# Shaping a helical minibinder against CheY

The starting design is a 71-residue minibinder of three helices, and it has no reliably predicted way of sitting on its target, a candidate bacterial response regulator of the CheY type. Every structure and binding effect here comes from computation, so experiments might tell a different story.

Target sequence: MLKPILLVEDDKRDLELTLVALERSKLSNEVIVVRDGAQALDYLNREGDFRAREEGNPAVILLDLKLPKVNGLEVLQQVRSSTQLRSIPVVMLTSSQEESDVVKSYELGVNAYVVKPVEFKQFVAAIADLGIFWAVLNEPPPGSMKAMRRYE

Starting binder: SKKKKLKKLRKKFKKLAKEAKKSDDLKDTAKALEKLADKQLQAFLDGESDFEESYKFMQKIYELLDMIYNQ

Folding the sequences together gives this model.
């Protein structure tokens, strides 16, 4: 039973590129896509359109900094201030290293930063630093682990 | 012209995509990115996307493929 990945990205083009990278990673986790910070908070708090979703936090939040309504920094601040949400790993998606450095200055416990466009190896490295990637890789879809061993 | 600049960038991408498709590891990813690049060029030609948006996205597509190919 794999926890979903929450992807928060409002730009359709950036979303499409990020999904290409995630598909290349062959992760088994369901990817839940929301297009603004308000929807992200509704998902996390099981409110609005997500009132009926099952209990549980996502395995990781892939969080775009620039979002409409509630921006990525505001989402991050609310996540870290909540006793139920504060431990969720967060990967910030930024447009530049300079933006990543600005977010780092707030010291809100961001687990990794990825400058867009998201690339498979960069994404995998970011997730590996979280220690969660172990659980995902050790329980792959049927057949995928056998293929990996063969090509080592 | 803007049209020529966008087509030149797409041509640069297609050249790299051709090389990437020779790899079994990269082929599916290169095809997916090529589909996005073709779709974006057509959106610009149809007037559905302006030059700045189209060129920026095409650059991102190229950058992603270049990063993957050169690893």
């Amino acid at each position: 039973m794999l926890k979903p990945i929450l992807l928060v990205e409002d730009d359709k083009r950036d979303l499409e590129l990020t999904l290409v990278a995630l598909e290349r990673s062959k992760l088994s986790n369901e990817v839940i896509v929301v297009r603004d910070g308000a929807q992200a908070l509704d998902y996390l708090n099981r409110e609005g359109d997500f009132r009926a979703r099952e209990e549980g936090n996502p395995a990781v939040i892939l969080l775009d900094l620039k979002l409409p309504k509630v921006n990525g920094l505001e989402v991050l601040q609310q996540v870290r201030s909540s006793t139920q949400l504060r431990s969720i790993p967060v990967v910030m998606l930024t447009s530049s290293q300079e933006e990543s450095d600005v977010v780092k200055s707030y010291e809100l416990g961001v687990n990794a930063y990825v400058v867009k466009p998201v690339e498979f190896k960069q994404f995998v490295a970011a997730i590996a630093d979280l220690g969660i990637f172990w659980a995902v890789l050790n329980e792959p879809p049927p057949g995928s682990m056998k293929a990996m061993r063969r090509y080592e | 012209s803007k049209k020529k600049k966008l087509k030149k960038l797409r041509k640069k991408f297609k050249k790299l995509a051709k090389e990437a498709k020779k790899s079994d590891d990269l082929k599916d990813t290169a095809k997916a990115l090529e589909k996005l690049a073709d779709k974006q060029l057509q959106a610009f030609l149809d007037g559905e996307s302006d030059f700045e948006e189209s060129y920026k996205f095409m650059q991102k597509i190229y950058e992603l493929l270049d990063m993957i190919y050169n690893q």

Each candidate is made from the incumbent, the best design so far, and compared with it. All mutations are in the binder.

## The binder's second and third helices and the loop between them

Binder Asp50 lies in a loop, with no partner we can assign. Does D50S make this binder stickier to the target?

No, it is predicted to be about equally sticky, and the starting design stays. Removing this negative charge leaves the placement as uncertain as before.

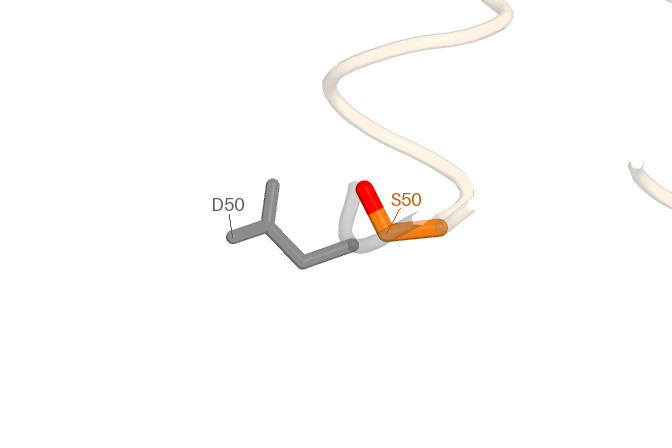
D50S, with the old side chain gray and the new one orange; target residues, blue in these close-ups, are too distant to appear here. Each close-up shows one of several predicted models, with close polar atoms joined by dashes; the text goes by what most predictions agree on, which may be fewer bonds.

Binder Leu64, on the third helix, has no assignable partner either. Does L64A improve binding, or is it a liability?

It's a predicted liability, and we keep leucine. Alanine offers less hydrophobic surface, but with neither design settled on the target, contacts cannot explain the loss.

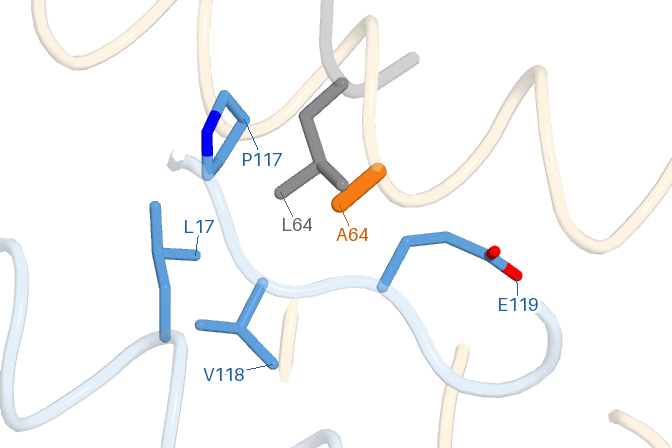
L64A, with target Leu17, Pro117, Val118 and Glu119.

Binder Gln40, on the second helix, likewise has no known contact. Which way does Q40E shift affinity?

Upward: predicted affinity rises greatly, and this candidate becomes the incumbent. The binder now takes a definite position, with Glu40 resting against target Arg13 in a salt bridge. Glutamate is nearly the same size as glutamine, so the new charge is probably what anchors it.

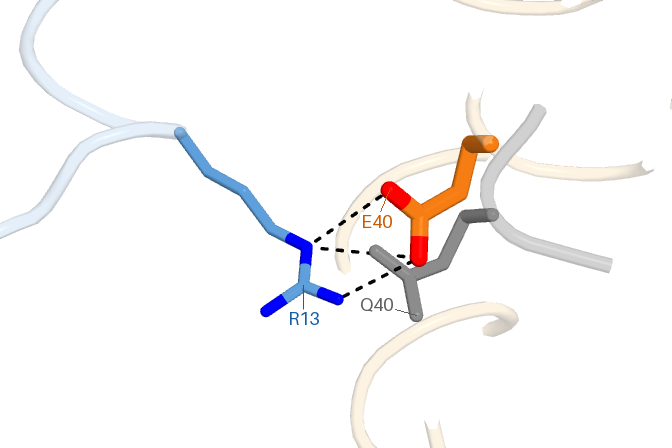
Q40E, with target Arg13.

## Around target Glu119 and Glu23

Binder Met67, late in the third helix, lies against target Glu119. Is M67W bad news for binding?

Yes, predicted binding suffers badly, and the incumbent stands. Trp67 leans on target Phe120 and Lys121 instead, while binder Gln71 loses its contact with Lys121. The bulky ring seems to disturb the seating of this end of the helix.

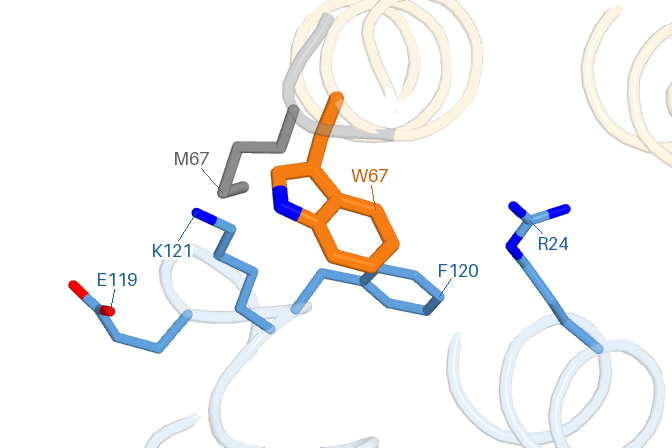
M67W, with target Arg24, Glu119, Phe120 and Lys121.

Binder Ala32, on the second helix, only grazes target Val20, and Met67 still meets target Glu119. With A32K and M67K together, in which direction does binding move, if at all?

Upward: modelled binding improves, and both mutations carry forward. Lys32 lies along target Glu23 and forms a salt bridge with it, while Lys67 keeps the packing against Glu119. Lysine's long stem and positive tip plausibly suit both acidic neighbours, though we cannot divide the credit.

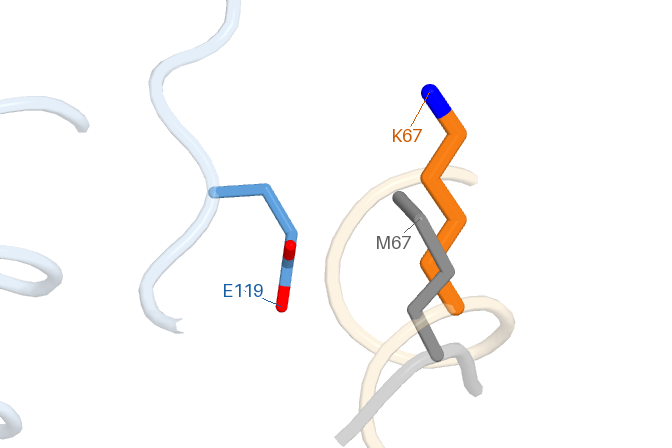
M67K, with target Glu119.

## The target helix bearing Arg13 and Leu17

Binder Phe57, on the third helix, nestles against target Arg13 and Leu17. Is F57W a gain-of-affinity mutation?

No, it sharply reduces predicted affinity and is dropped. The binder no longer has a dependable placement. A phenyl ring suits leucine and the hydrocarbon stem of arginine, whereas tryptophan's double ring may be too large for the space.

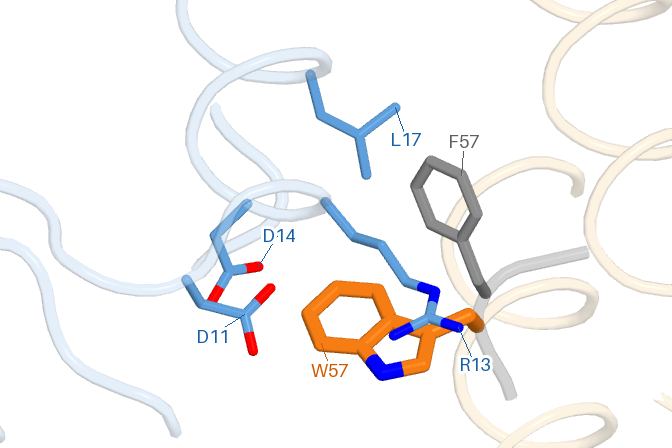
F57W, with target Asp11, Arg13, Asp14 and Leu17.

Binder Lys2, on the first helix, makes no lasting target contact, while Phe57 touches target Arg13 and Leu17. Do K2E and F57R make the binder stickier?

No, it is predicted to be far less sticky, and neither is kept. Its position becomes uncertain. Trading a hydrophobic ring for a positive charge beside Arg13 is the likelier cause, although K2E is not tested alone.

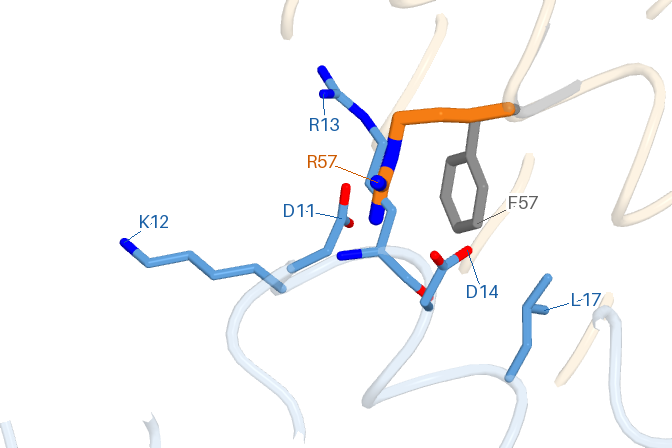
F57R laid onto the earlier design's pose, with target Asp11, Lys12, Arg13, Asp14 and Leu17.

Binder Glu53, a helical turn before Phe57, forms a salt bridge with target Arg13. Does E53Y help binding, or is it a liability?

It's a severe liability in the prediction, so glutamate stays. No convincing arrangement of the complex remains. The mutation both removes a charge and introduces a rigid ring that might crowd the site, and this candidate alone cannot separate those effects.

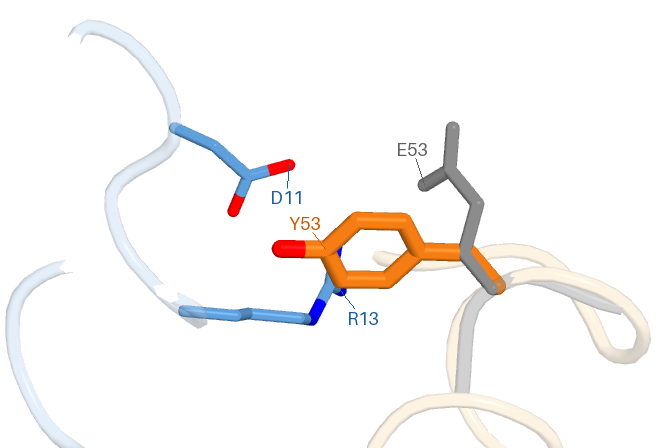
E53Y laid onto the earlier design's pose, with target Asp11 and Arg13.

Binder Leu36, on the second helix, presses against target Glu16, and Glu53 pairs with target Arg13. Where do L36N and E53D together send affinity?

Downward: expected affinity drops steeply, and the pair is discarded. The binder loses its defined seat. Asparagine makes a hydrophobic position polar, and aspartate keeps the charge but shortens its reach. Either or both could be responsible.

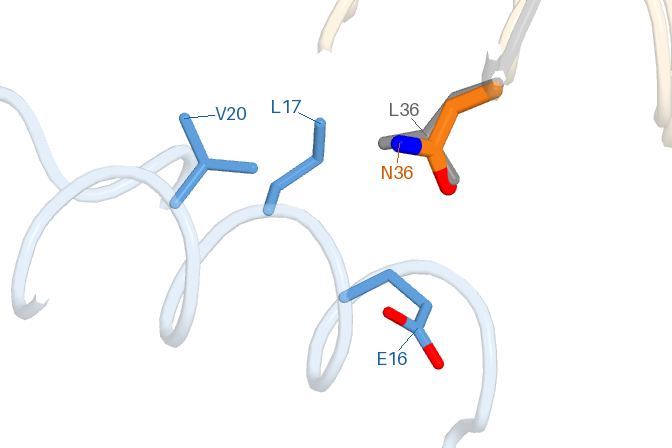
L36N laid onto the earlier design's pose, with target Glu16, Leu17 and Val20.

Binder Ser49, in the loop before the third helix, hydrogen-bonds to target Arg13, and Phe57 covers target Arg13 and Leu17. Do S49L and F57G spell trouble for binding?

Yes, computed binding suffers greatly, and the incumbent holds. There is no trustworthy complex to inspect. Leucine lacks serine's hydroxyl, while glycine removes the ring and tends to loosen helices, so several losses may add up.

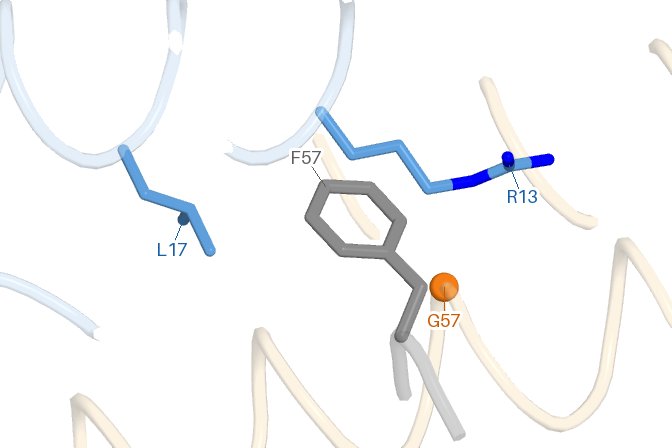
F57G, with target Arg13 and Leu17.

## The target's Pro117 loop and nearby Asp14

In the incumbent, binder Leu64 rests on target Glu119. For L64V, what is the direction of any change in binding?

Upward: predicted binding improves, making this the incumbent. Val64 touches target Pro117 as well as Glu119, although binder Gln71 gives up a hydrogen bond to Glu119. A compact, branched side chain may fit this loop more snugly. Alanine, tried in the starting design, was perhaps too small.

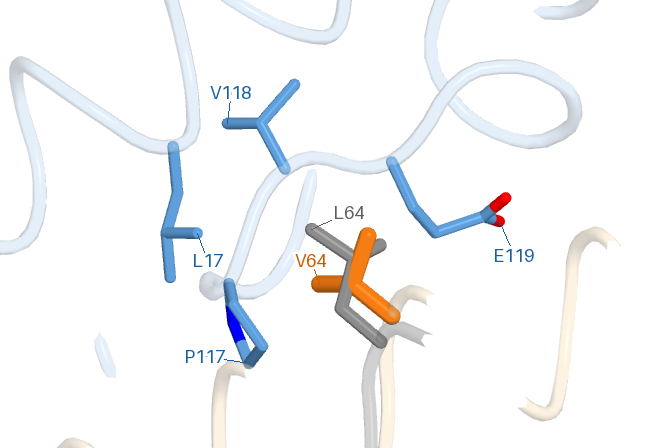
L64V, with target Leu17, Pro117, Val118 and Glu119.

On the third helix, binder Lys60 forms a salt bridge with target Asp14, and both it and binder Glu63 touch target Pro117. Do K60H and E63V bring a gain in affinity?

No, modelled affinity is about unchanged, and neither is adopted. His60 still meets Pro117 but lacks the salt bridge, and Val63 has no steady partner. The lost contacts may be dispensable, or the mutations may offset each other.

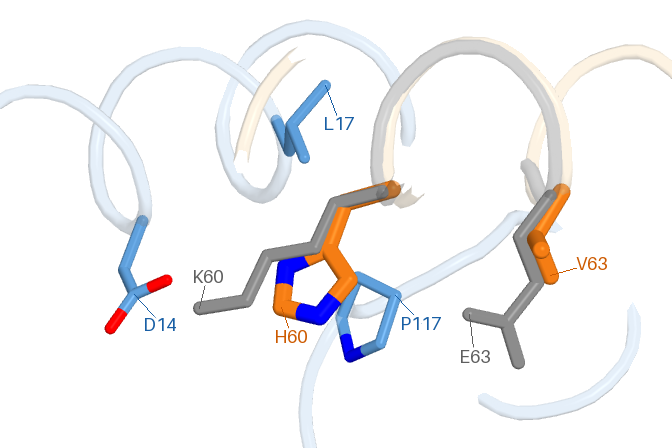
K60H and E63V, with target Asp14, Leu17 and Pro117.

Binder Lys60 therefore still spans target Asp14 and Pro117. Does K60R make the binder stickier?

No, less sticky by prediction, so lysine remains. Arg60 keeps the salt bridge, but both it and binder Glu63 lose touch with Pro117, and binder Lys39 comes near the similarly charged target Lys12. Arginine's broader head may shift the binder. Taken with the histidine candidate, this suggests that packing against Pro117 matters more than the bridge.

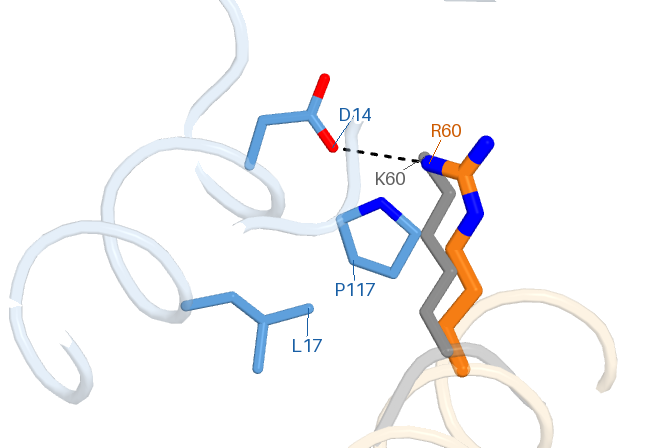
K60R, with target Asp14, Leu17 and Pro117.

## Target Arg24, Arg13 and their surroundings

Binder Asp25, in the loop after the first helix, holds target Arg24 through a salt bridge and a backbone hydrogen bond. Binder Val64 sits against target Pro117 and Glu119. Do D25E and V64E improve binding, or are they a liability?

They're a large predicted liability and are set aside. Glu25 makes no steady contact, and Glu64 puts its negative charge against Glu119. Binder Thr29 also loses its packing with Arg24, Lys60 its bridge to target Asp14, and Glu63 its contact with Pro117. Repulsion and a poorer loop fit could each contribute to this widespread loosening.

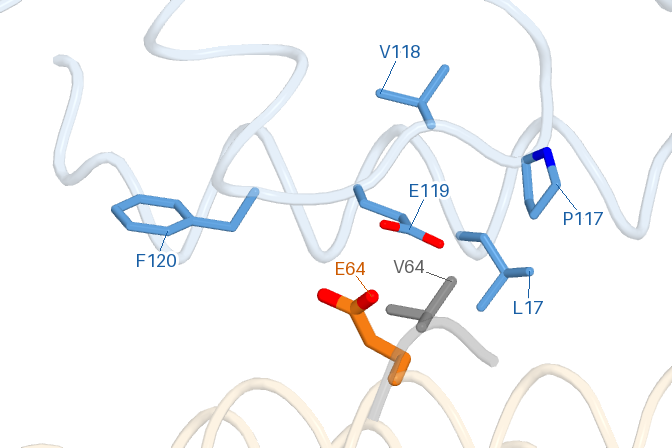
V64E, with target Leu17, Pro117, Val118, Glu119 and Phe120.

Binder Glu40 lies against target Arg13 and pairs with its charge. Which way does the reversal E40Q shift affinity?

Downward: predicted affinity drops, and glutamate is retained. Gln40 manages a hydrogen bond to Arg13 in place of the packing and salt bridge, which again points to the value of the charge. The loss is smaller than the original gain, perhaps because the mutations adopted since help hold the binder.

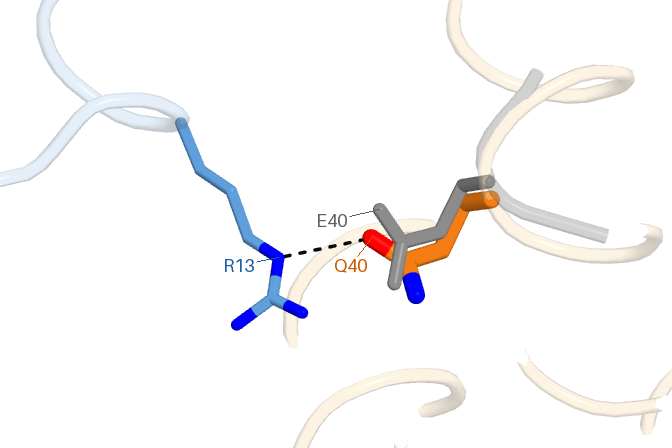
E40Q, with target Arg13.

Binder Asp25 still engages target Arg24 with both its backbone and its charge. Is D25W bad news for binding?

Yes, modelled binding suffers, and aspartate stays. Trp25 preserves the backbone hydrogen bond and lies against Arg24, and binder Thr29 gains a hydrogen bond to that arginine. These additions apparently do not repay the lost salt bridge.

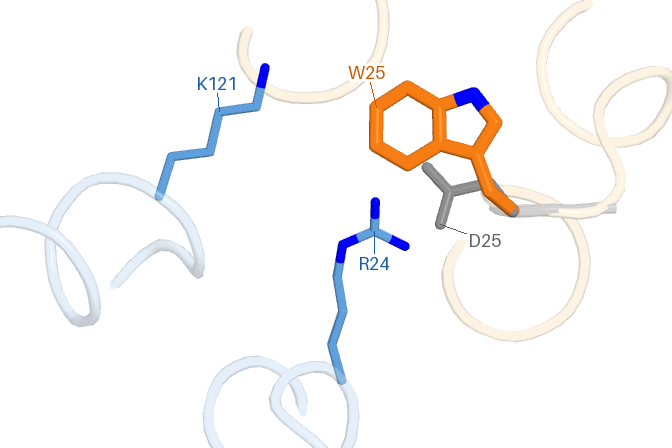
D25W, with target Arg24 and Lys121.

Binder Glu53 pairs with target Arg13, while Phe57 contacts target Arg13 and Leu17. For E53K with F57Y, in which direction does binding move, if at all?

Neither direction: predicted binding is about the same, and the incumbent remains. Tyr57 keeps both of the ring's contacts, while Lys53 only brushes Arg13. The salt bridge at position 53 thus looks dispensable, at least alongside Tyr57, so the earlier E53Y loss may owe more to bulk than to charge.

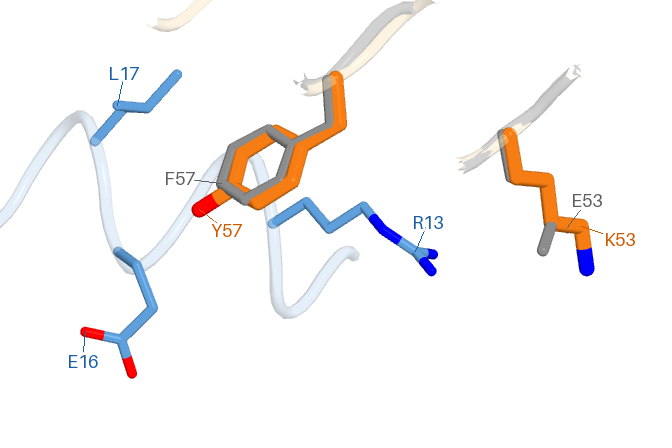
F57Y and E53K, with target Arg13, Glu16 and Leu17.

Binder Phe57 keeps its place against target Arg13 and Leu17. Is F57N a gain-of-affinity mutation?

No, it greatly reduces computed affinity and is not kept. The binder's placement is again unresolved. Small, polar asparagine probably cannot cover the surface that phenylalanine or tyrosine covers.

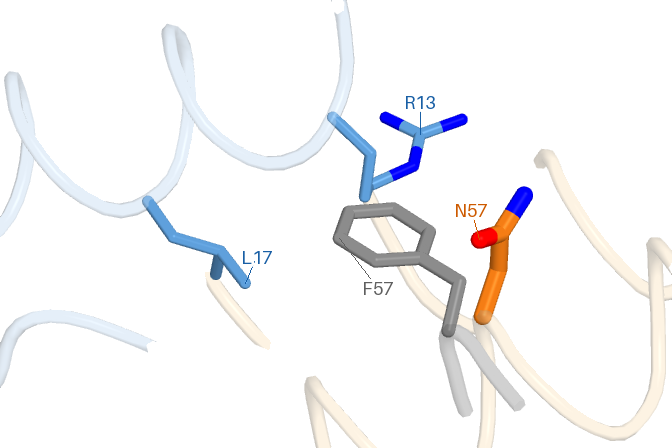
F57N, with target Arg13 and Leu17.

## The whole interface

The best design carries A32K, Q40E, L64V and M67K. It is predicted to bind far better than the starting design, with a confidently modelled interface.

Final binder: SKKKKLKKLRKKFKKLAKEAKKSDDLKDTAKKLEKLADKELQAFLDGESDFEESYKFMQKIYEVLDKIYNQ

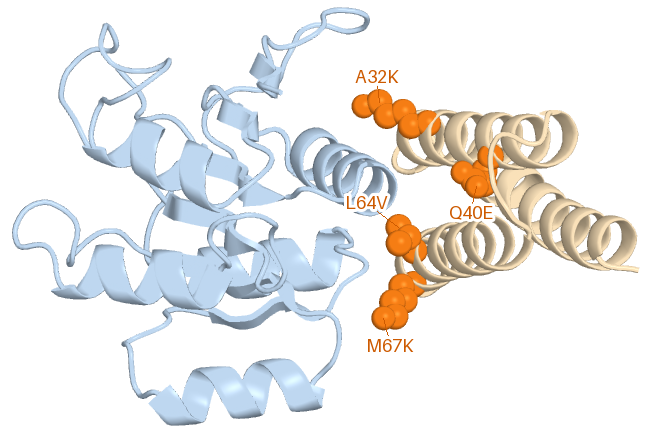
The final complex, with the target pale blue, the binder pale orange and the side chains that differ from the start as orange spheres.

So what does this target want? Around target Arg13, the predictions favor a glutamate at binder position 40 and a single aromatic ring at 57 that also covers target Leu17. Phenylalanine serves there, and tyrosine is tolerated alongside E53K. Binder Ser49 and Glu53 add polar contacts to Arg13, while Leu36 and Leu33 lie against target Glu16 and Val20.

Farther along that target helix, the favored design matches charges, with binder Lys32 facing target Glu23 and binder Asp25 facing target Arg24. At the target's Pro117 to Glu119 loop, the predictions favor a compact valine at binder position 64 and a residue at 60 that keeps touching Pro117. Binder Lys67, adopted together with Lys32, rests on Glu119, and Gln71 meets target Lys121.

The predictions argue against tryptophan at binder positions 25, 57 and 67, tyrosine at 53, arginine at 60, and losing the ring at 57. Paired mutations also cast suspicion on a polar residue at 36 and an acid at 64. Overall, they favor complementary charges at the target's arginines and side chains sized closely to the surface beside them.